# Designing a minibinder for a putative pyridoxamine 5'-phosphate oxidase domain

The target is a pyridoxamine 5'-phosphate oxidase putative domain-containing protein from Hyphomicrobiales.

Target sequence: MLASEVAQLIEGQVMILVATRDESHRPMIGRGSGARHDRATGLVHVLVSQSQWPRTVAEARHGRAIATTFVQPDTYRSCQIKGIITESGPADEAASAWGRHYVQEQLSLMNRLGVTRLQLSSTLSDRDLVHISFRPTDIFDQTPGPGAGRRLEPMAEGGA

Starting minibinder sequence: MYKLKVFEEEEGSIVTVKVVVEDVETGEETVLAEAESDLDSEDVDFDNDGFSHVLHNQVIVDLIVGGFEQGEEQVFELDEEELEELLAEIR

Co-folded model of the target and the binder:
């Protein structure tokens, strides 16, 4: 269960990095195309384009580790959420629409921030999205500054 | 002329991923960020604390994800002015 502030951050206009690991623990890193916290289940859901990040998606399997990093590009506020994947599969129409909305908002933000040629033209994709669900196990504040790397306590599920 | 690169170095079970700028004329390299992974660890920790100060820079993020996804060194070429802008942004 994510604290409200963390849930709002990951659902906002953030850059998303998604890291998976192969059987030899080598990391595969790609970009996410949206994330949400499901308060009913406590899961985090993230979308990743399989056509753009095939290696990352290939390792996104039930029971495998995942780490996600969320960075607000205008304020540098960021967090990392680690967890264990519970489900992964092609995004349905509702999730695909959600990913298209996220990509449109991110492109609009990048335009307002004046993204240059040096900042690379790698385009976020809303195509061939895979919906990855994971149970968060660790949350870290990654905002640059004295508290960077500080572990945040997840809220207990169903607890009082 | 400078090259901004991402690559891995492996020693035993420790893989270190580095973001580096190389001065092409002298061959001198400056490490901008690095992170370690232990291939023998069963922990789910992929520690990107070493990258936290550079993750807001779109060029560096694209370089990192491209290097990991393609499994090979990714390189961007910069002139001196572009390098100075990059360094100012990540500090």
């Amino acid at each position: 269960m994510l604290a409200s502030e963390v849930a709002q951050l990951i659902e906002g206009q953030v850059m998303i990095l998604v890291a998976t690991r192969d059987e030899s623990h080598r990391p595969m890193i790609g970009r996410g195309s949206g994330a949400r916290h499901d308060r009913a289940t406590g899961l985090v859901h993230v979308l990743v384009s399989q056509s753009q990040w095939p290696r990352t998606v290939a390792e996104a399997r039930h029971g495998r580790a995942i780490a996600t990093t969320f960075v607000q590009p205008d304020t540098y506020r960021s967090c990392q959420i680690k967890g264990i994947i519970t489900e992964s599969g092609p995004a349905d129409e509702a999730a695909s629409a959600w990913g298209r909305h996220y990509v449109q908002e991110q492109l609009s933000l990048m335009n307002r921030l004046g993204v240059t040629r040096l900042q690379l033209s790698s385009t976020l994709s809303d195509r061939d999205l895979v919906h990855i669900s994971f149970r968060p196990t660790d949350i870290f504040d990654q905002t640059p500054g004295p508290g960077a790397g500080r572990r945040l306590e997840p809220m207990a599920e169903g607890g009082a | 002329m400078y090259k901004l690169k991402v690559f891995e170095e492996e020693e035993g079970s420790i893989v270190t991923v580095k973001v580096v700028v190389e001065d092409v004329e002298t061959g001198e390299e400056t490490v901008l960020a690095e992170a370690e992974s232990d291939l023998d660890s069963e922990d789910v920790d992929f520690d990107n604390d070493g990258f936290s100060h550079v993750l807001h820079n779109q060029v560096i993020v694209d370089l990192i994800v491209g290097g990991f996804e393609q499994g090979e060194e990714q390189v961007f070429e910069l002139d001196e002015e572009e390098l100075e802008e990059l360094l100012a942004e990540i500090r």

Every structure and binding effect described here comes from computer prediction rather than laboratory measurement.

## 1. E8Y and E89Y

The binder's Glu8, in its first strand, forms a salt bridge with target Arg26, while Glu89, in its second helix, grazes target Tyr76. True or false: with E8Y and E89Y, the binder is predicted to bind less well than the starting design?

True, and by a wide margin. The mutant cannot be placed reliably on the target. Losing the charge pair with Arg26 may contribute, but either mutation could be responsible. The starting design remains the baseline.

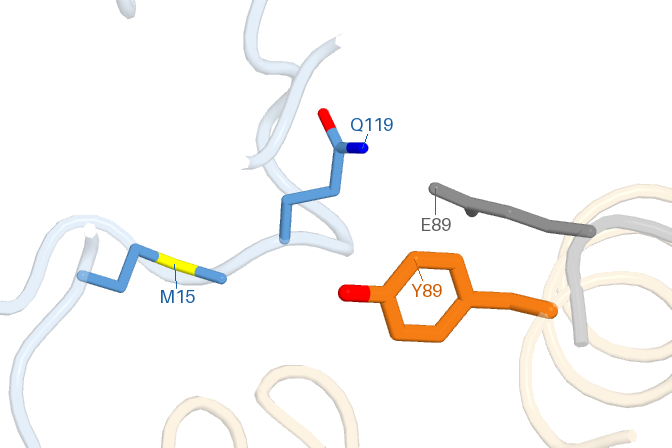
E89Y overlaid on the baseline pose near target Met15 and Gln119, with the old side chain in gray, the new one in orange and target residues in blue. In every panel, a dashed line is a polar contact in that particular model; the text counts only contacts that most of the models share.

## 2. S52Q

Ser52 sits in a binder loop, just brushing target Gln142 and Pro144. Would you estimate that S52Q improves, impairs or maintains binding?

It likely improves it. Glutamine keeps those light contacts and extends to target Ala148 and Gly149. The pose shifts: binder Leu4 meets target Leu120, Ser37 meets target Pro27, and Ser41 gains a backbone hydrogen bond with target Arg21, while binder Val65 and Glu69 give up some contacts. Since Gln52 itself touches so lightly, the benefit may come from this repositioning. S52Q joins the baseline.

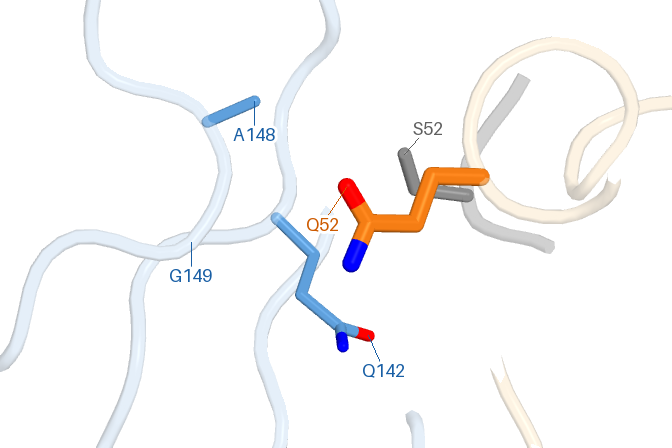
S52Q beside target Gln142, Ala148 and Gly149.

## 3. E89Q

Binder Glu89 now lies at the fringe of target Tyr76 and Leu113. Is E89Q, which keeps the size but removes the charge, likely to strengthen binding?

No, it probably weakens it greatly. Gln89 has no stable target contact. Elsewhere, binder Leu4 leaves target Leu120, Leu55 leaves target Val71, and Asp47 loses its hydrogen bond to target Gln142. The charge may help position the binder, though Glu89's faint contacts do not explain so large an effect. The baseline stays.

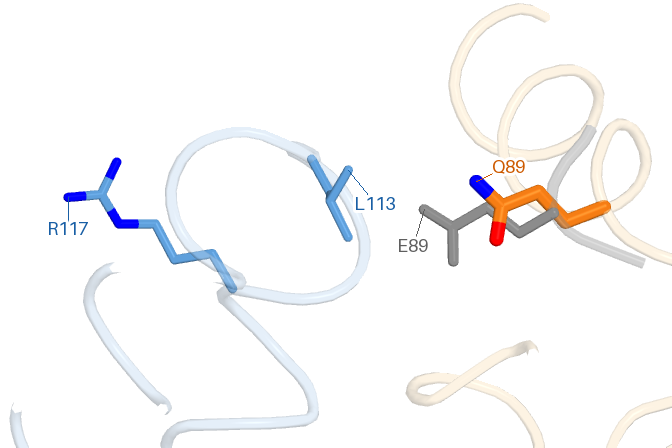
E89Q with target Leu113 and Arg117.

## 4. E42Y

Glu42, in a binder loop, makes a backbone hydrogen bond with target Arg21. Is predicted binding lower or higher after E42Y?

Much lower. Tyr42 keeps that bond and rests against target His25, but nearby binder residues Leu39 and Ser41 lose their backbone hydrogen bonds to target His25 and Arg21, respectively. Accommodating the ring plausibly disturbs the loop, costing more than the new contact provides. The mutation is dropped.

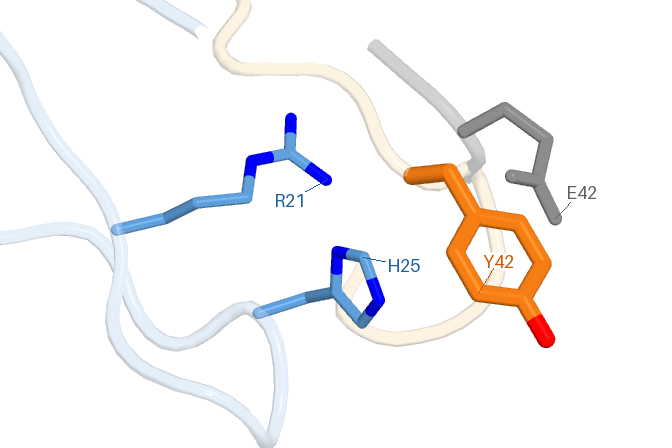
E42Y next to target Arg21 and His25.

## 5. E8I and E10Q

Glu8 and Glu10, in the binder's first strand, both form salt bridges with target Arg26. Would the mutant carrying E8I and E10Q be expected to bind better or worse than the baseline?

Far worse, with no dependable binding mode predicted. Neither replacement can balance arginine's positive charge, which suggests that acidity matters here, although the two mutations cannot be judged separately. Both glutamates stay.

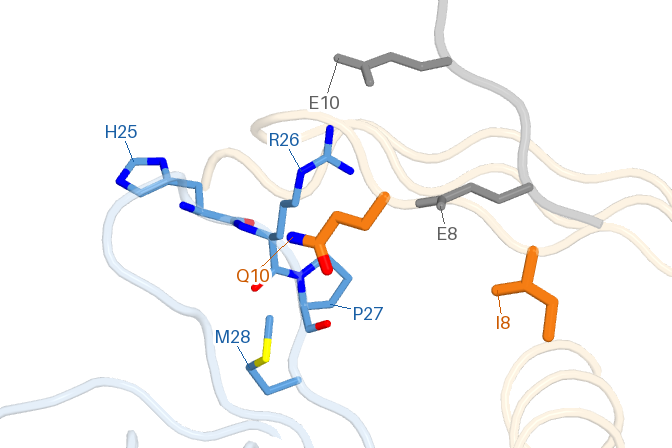
E8I and E10Q overlaid on the baseline pose, with target His25, Arg26, Pro27 and Met28.

## 6. D49N

The binder's loop residue Asp49 hydrogen-bonds to target Gln142 in the starting design, but has no lasting partner in the baseline. True or false: with D49N, modelled binding falls below the baseline's?

True, it falls steeply. Asn49 also lacks a lasting partner, while binder Asp47 loses its hydrogen bond to target Gln142 and binder Asp62 parts from target Ser121. Direct contacts offer no explanation, but the aspartate may help shape the loop. It is retained.

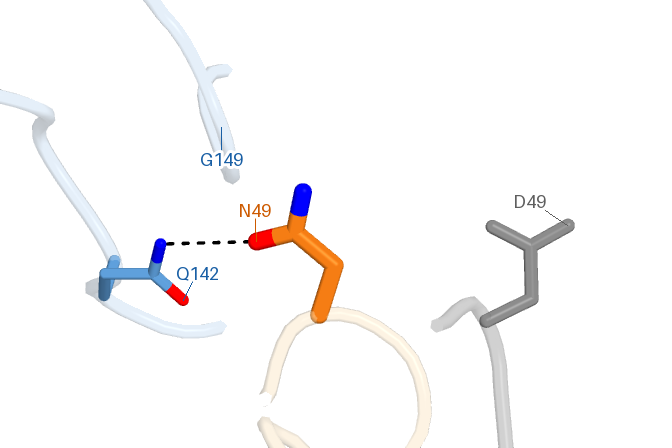
D49N near target Gln142 and Gly149, with the earlier binder overlaid on the mutant's pose.

## 7. S37W

Ser37, in the binder's third strand, lies against target Pro27. What is your estimate for S37W: does it improve, impair or maintain binding?

It likely impairs it. Tryptophan still meets Pro27, but its large ring finds no additional partner. Binder Val65 regains target Gly30, while binder Val59 loses target Arg117 and Glu85 loses its hydrogen bond to target Thr116. The bulk may nudge the binder enough to loosen contacts elsewhere. Ser37 stays.

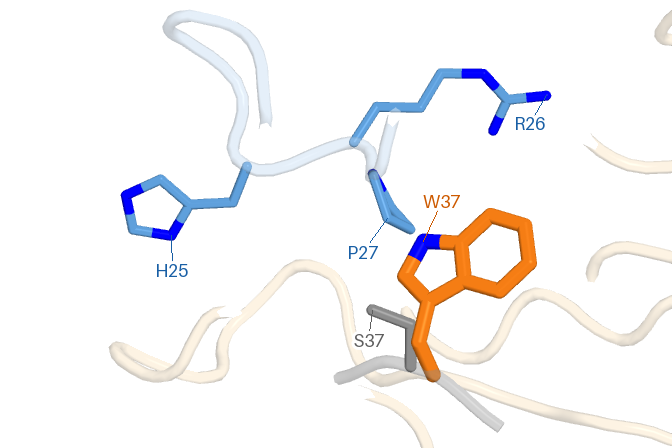
S37W alongside target His25, Arg26 and Pro27.

## 8. V44G and H56L

Both of these binder positions lie in loop regions. Val44 nestles among target Ala19, Thr20, Arg21, Ala65 and Ala67, and His56 leans on target Tyr76. Are V44G and H56L together likely to strengthen binding?

No, they probably weaken it severely, and the binder's placement becomes uncertain. Glycine removes the side chain and adds flexibility, while leucine cannot offer tyrosine a flat ring. Either could account for the loss, and neither is kept.

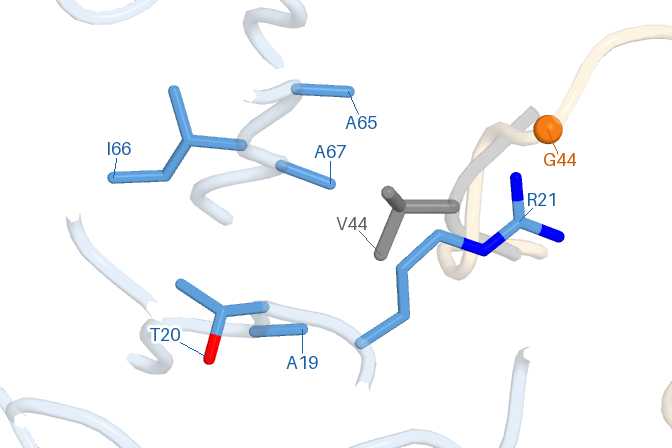
V44G overlaid on the baseline pose, with target Ala19, Thr20, Arg21, Ala65 and Ala67.

## 9. F46S and F51Y

In the binder's loop, Phe46 covers target Leu17, Ala19 and Ile29, and Phe51 also contacts Leu17. Is computed binding lower or higher after F46S and F51Y?

Far lower, and no convincing complex emerges. Small, polar serine would leave this hydrophobic patch poorly covered, and tyrosine might bring a hydroxyl into oily surroundings. Their shares of the damage are unknown. The baseline keeps both phenylalanines.

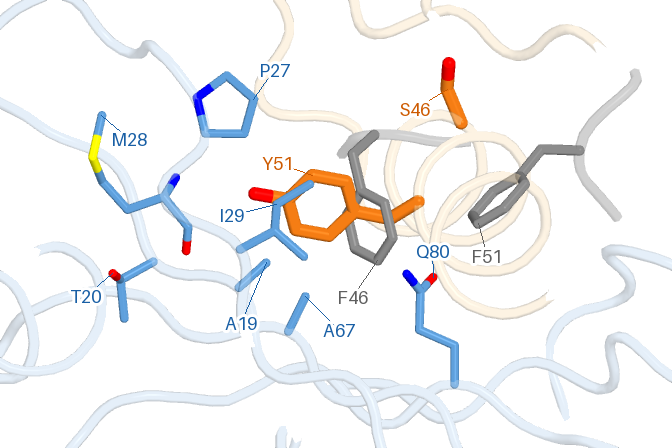
F46S and F51Y overlaid on the baseline pose, with target residues including Ala19, Pro27, Ile29 and Gln80.

## 10. L4F, D43H and E89L

Leu4, in the binder's first strand, contacts target Leu120. Its loop residue Asp43 makes a backbone hydrogen bond with target Arg21 and a salt bridge with target Lys82, while Glu89 skims target Tyr76 and Leu113. Would the mutant with L4F, D43H and E89L bind better or worse than the baseline?

Much worse, according to the prediction, which yields no trustworthy pose. Histidine would give up the salt bridge, and replacing Glu89 has already scored poorly on its own. The larger side chain at binder position 4 may also contribute. None is carried forward.

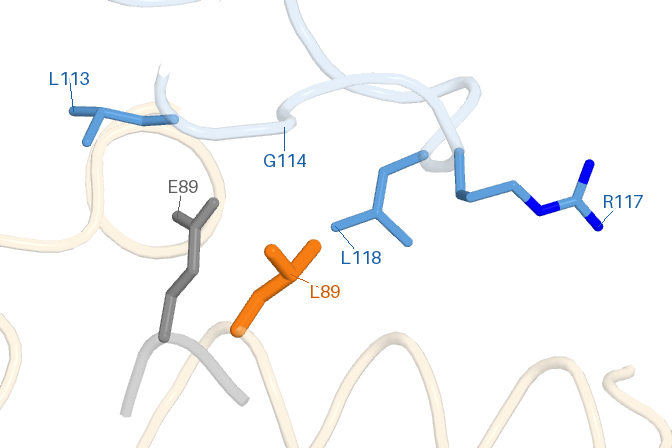
E89L with target Leu113, Gly114, Arg117 and Leu118.

## 11. Q58R and E85D

Gln58, in the binder's first helix, rests on target Met15. Glu85, in its second, lies against target Thr116 and hydrogen-bonds to it. True or false: with Q58R and E85D, the binder is no longer expected to match the baseline?

True: predicted binding drops sharply, leaving the pose unresolved. Arginine's charge may sit badly beside nonpolar Met15, and the shorter aspartate may fail to reach Thr116. The baseline is unchanged.

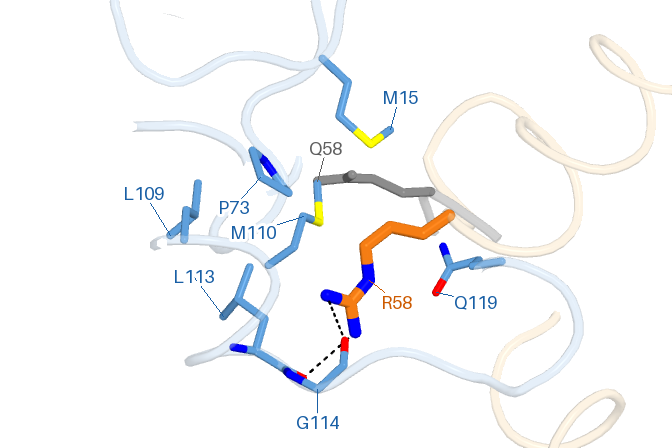
Q58R with target residues including Met15, Pro73, Met110 and Gln119.

## 12. N48F and G66Q

Neither Asn48 in the binder's loop nor Gly66 in its first helix contacts the target consistently in the baseline. Would you expect N48F with G66Q to improve, impair or maintain binding?

The pair likely improves it. Phe48 lightly touches target Leu17, Thr69, Gln80 and Gln142, and Gln66 settles against target Thr123. The pose shifts, with binder Asp62 gaining a hydrogen bond to Thr123 and binder Gln52 closing on target Ala148. Binder Leu4, Ser37 and Phe46 lose some packing.

Both larger side chains may fill unused space at the interface, though neither can take sole credit. Both enter the baseline.

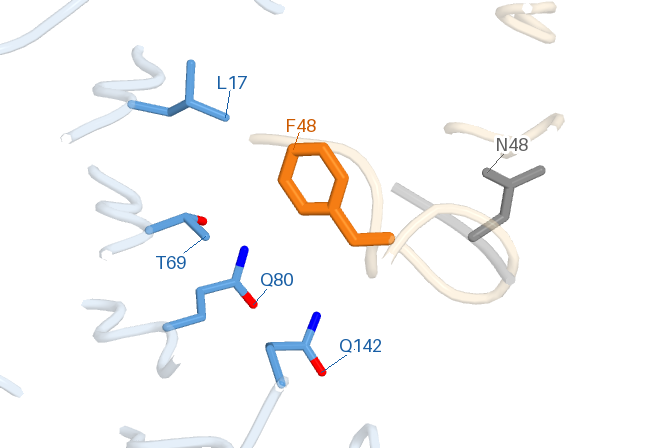
N48F among target Leu17, Thr69, Gln80 and Gln142.

## 13. D40S, Q52Y and E85T

Binder Gln52 now hydrogen-bonds to target Gln142 and fits against it and Ala148. The binder's loop residue Asp40 only brushes target His25, as its helical Glu85 does target Thr116. Are D40S, Q52Y and E85T likely to strengthen binding?

No, they probably weaken it. Tyr52 lies along target Gln142, Ala148 and Gly149 without the hydrogen bond, and Ser40 and Thr85 make no persistent contact. Extra packing elsewhere, including binder Leu55 against target Leu17, apparently fails to compensate. The missing bond or the lost negative charges could be responsible. The baseline stands.

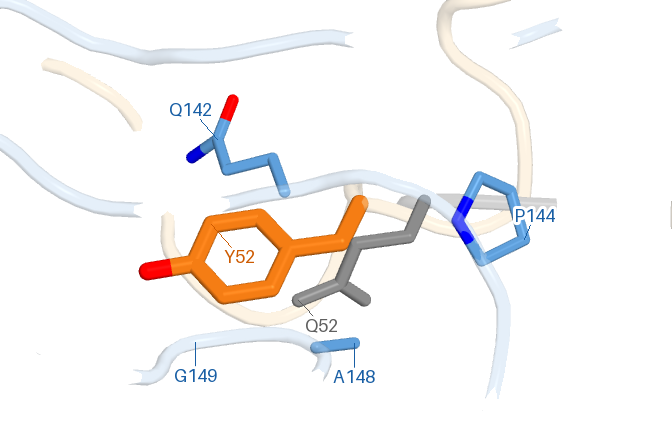
Q52Y beside target Gln142, Pro144, Ala148 and Gly149.

## 14. V44Q, F48Q and L78E

Binder Val44 sits against target Thr20, Arg21 and Ala65, and Phe48 grazes target Leu17, Thr69, Gln80 and Gln142. Leu78, in the binder's fourth strand, just reaches target Arg117. Is predicted binding lower or higher after V44Q, F48Q and L78E?

Lower by a large margin, with no reliable docking arrangement. Each mutation makes a hydrophobic position polar, which could undermine the interface or the binder's own fold. All are discarded.

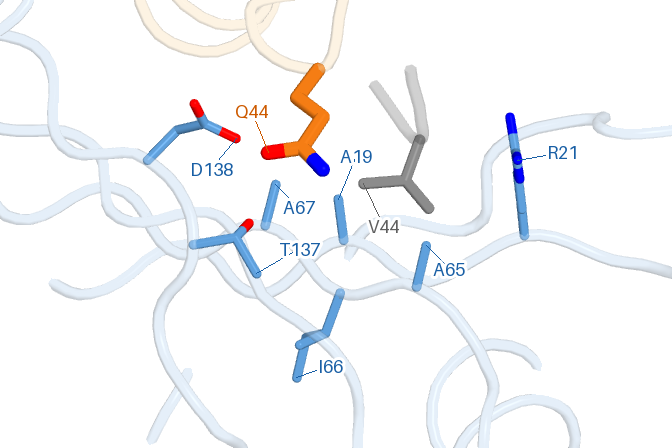
V44Q overlaid on the baseline pose, with target residues including Ala19, Arg21, Ala65 and Ala67.

## 15. L32I, V44A and Q58P

Leu32, in the binder's third strand, has no regular target partner. Binder Val44 still meets target Thr20, Arg21 and Ala65, while Gln58 now hydrogen-bonds to target Arg31 and contacts target Met110. Would the mutant with L32I, V44A and Q58P bind better or worse than the baseline?

Better, the prediction says. Pro58 tucks against target Met15, Met110 and Val115, Ala44 makes a backbone hydrogen bond with target Arg21, and Ile32 remains without a partner. Binder Val65 gains target Leu17, although Asp62 loses its salt bridge to target Arg31.

Proline is often tolerated near the start of a helix, and its nonpolar ring plausibly suits this patch better than glutamine or arginine. Alanine may let the loop sit close without glycine's flexibility or glutamine's bulk. The contributions cannot be separated, and all three mutations are kept.

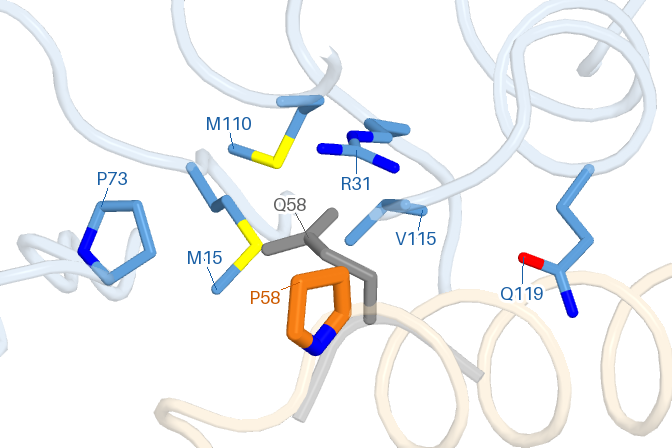
Q58P with target residues including Met15, Arg31, Met110 and Val115.

## What this target wants from a binder

The best design carries L32I, V44A, N48F, S52Q, Q58P and G66Q. It is predicted to bind far better than the starting design, through a confidently modelled interface.

Final sequence: MYKLKVFEEEEGSIVTVKVVVEDVETGEETVIAEAESDLDSEDADFDFDGFQHVLHNPVIVDLIVQGFEQGEEQVFELDEEELEELLAEIR

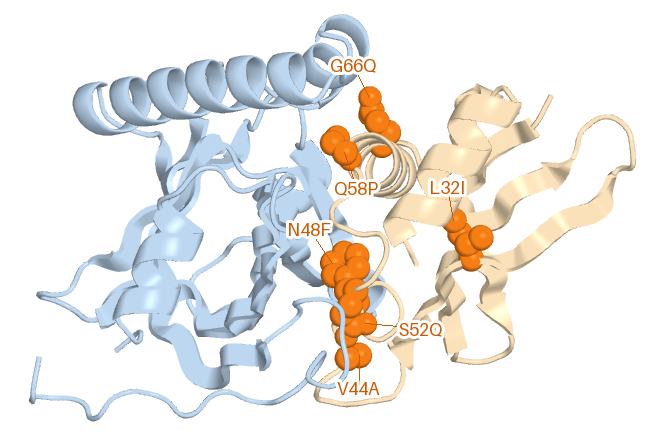
The whole final complex, with the target in pale blue, the binder in pale orange and side chains that differ from the start as orange spheres.

The predictions favor nonpolar cover for the target's hydrophobic surface. Binder Phe46, Phe48 and Phe68 supply aromatic rings for the patch formed by target Leu17, Pro27 and Ile29. Along the binder's first helix, compact Pro58, Val61 and Val65 together cover target Met15, Leu17, Trp53, Met110 and Val115. Binder His56 rests on target Tyr76, and Glu69 lies along target Trp53 to Arg55.

Polar partners complete the modelled fit: an acid at binder position 10 for target Arg26, glutamine at 52 for target Gln142, and Asp62 and Gln66 for target Thr123. The binder loop from Leu39 to Ala44 holds target His25 and Arg21 through backbone hydrogen bonds, with a small nonpolar side chain appearing to suit position 44.

In the binder, the predictions argue against bulky aromatics at 37 and 42, and against neutralizing Asp49 or Glu89, however little they touch the target. With less certainty, because the evidence comes from combined mutations, they also discourage removing the acids at 8, 10 and 43, placing polar side chains at 44, 46 or 48, and putting arginine at 58.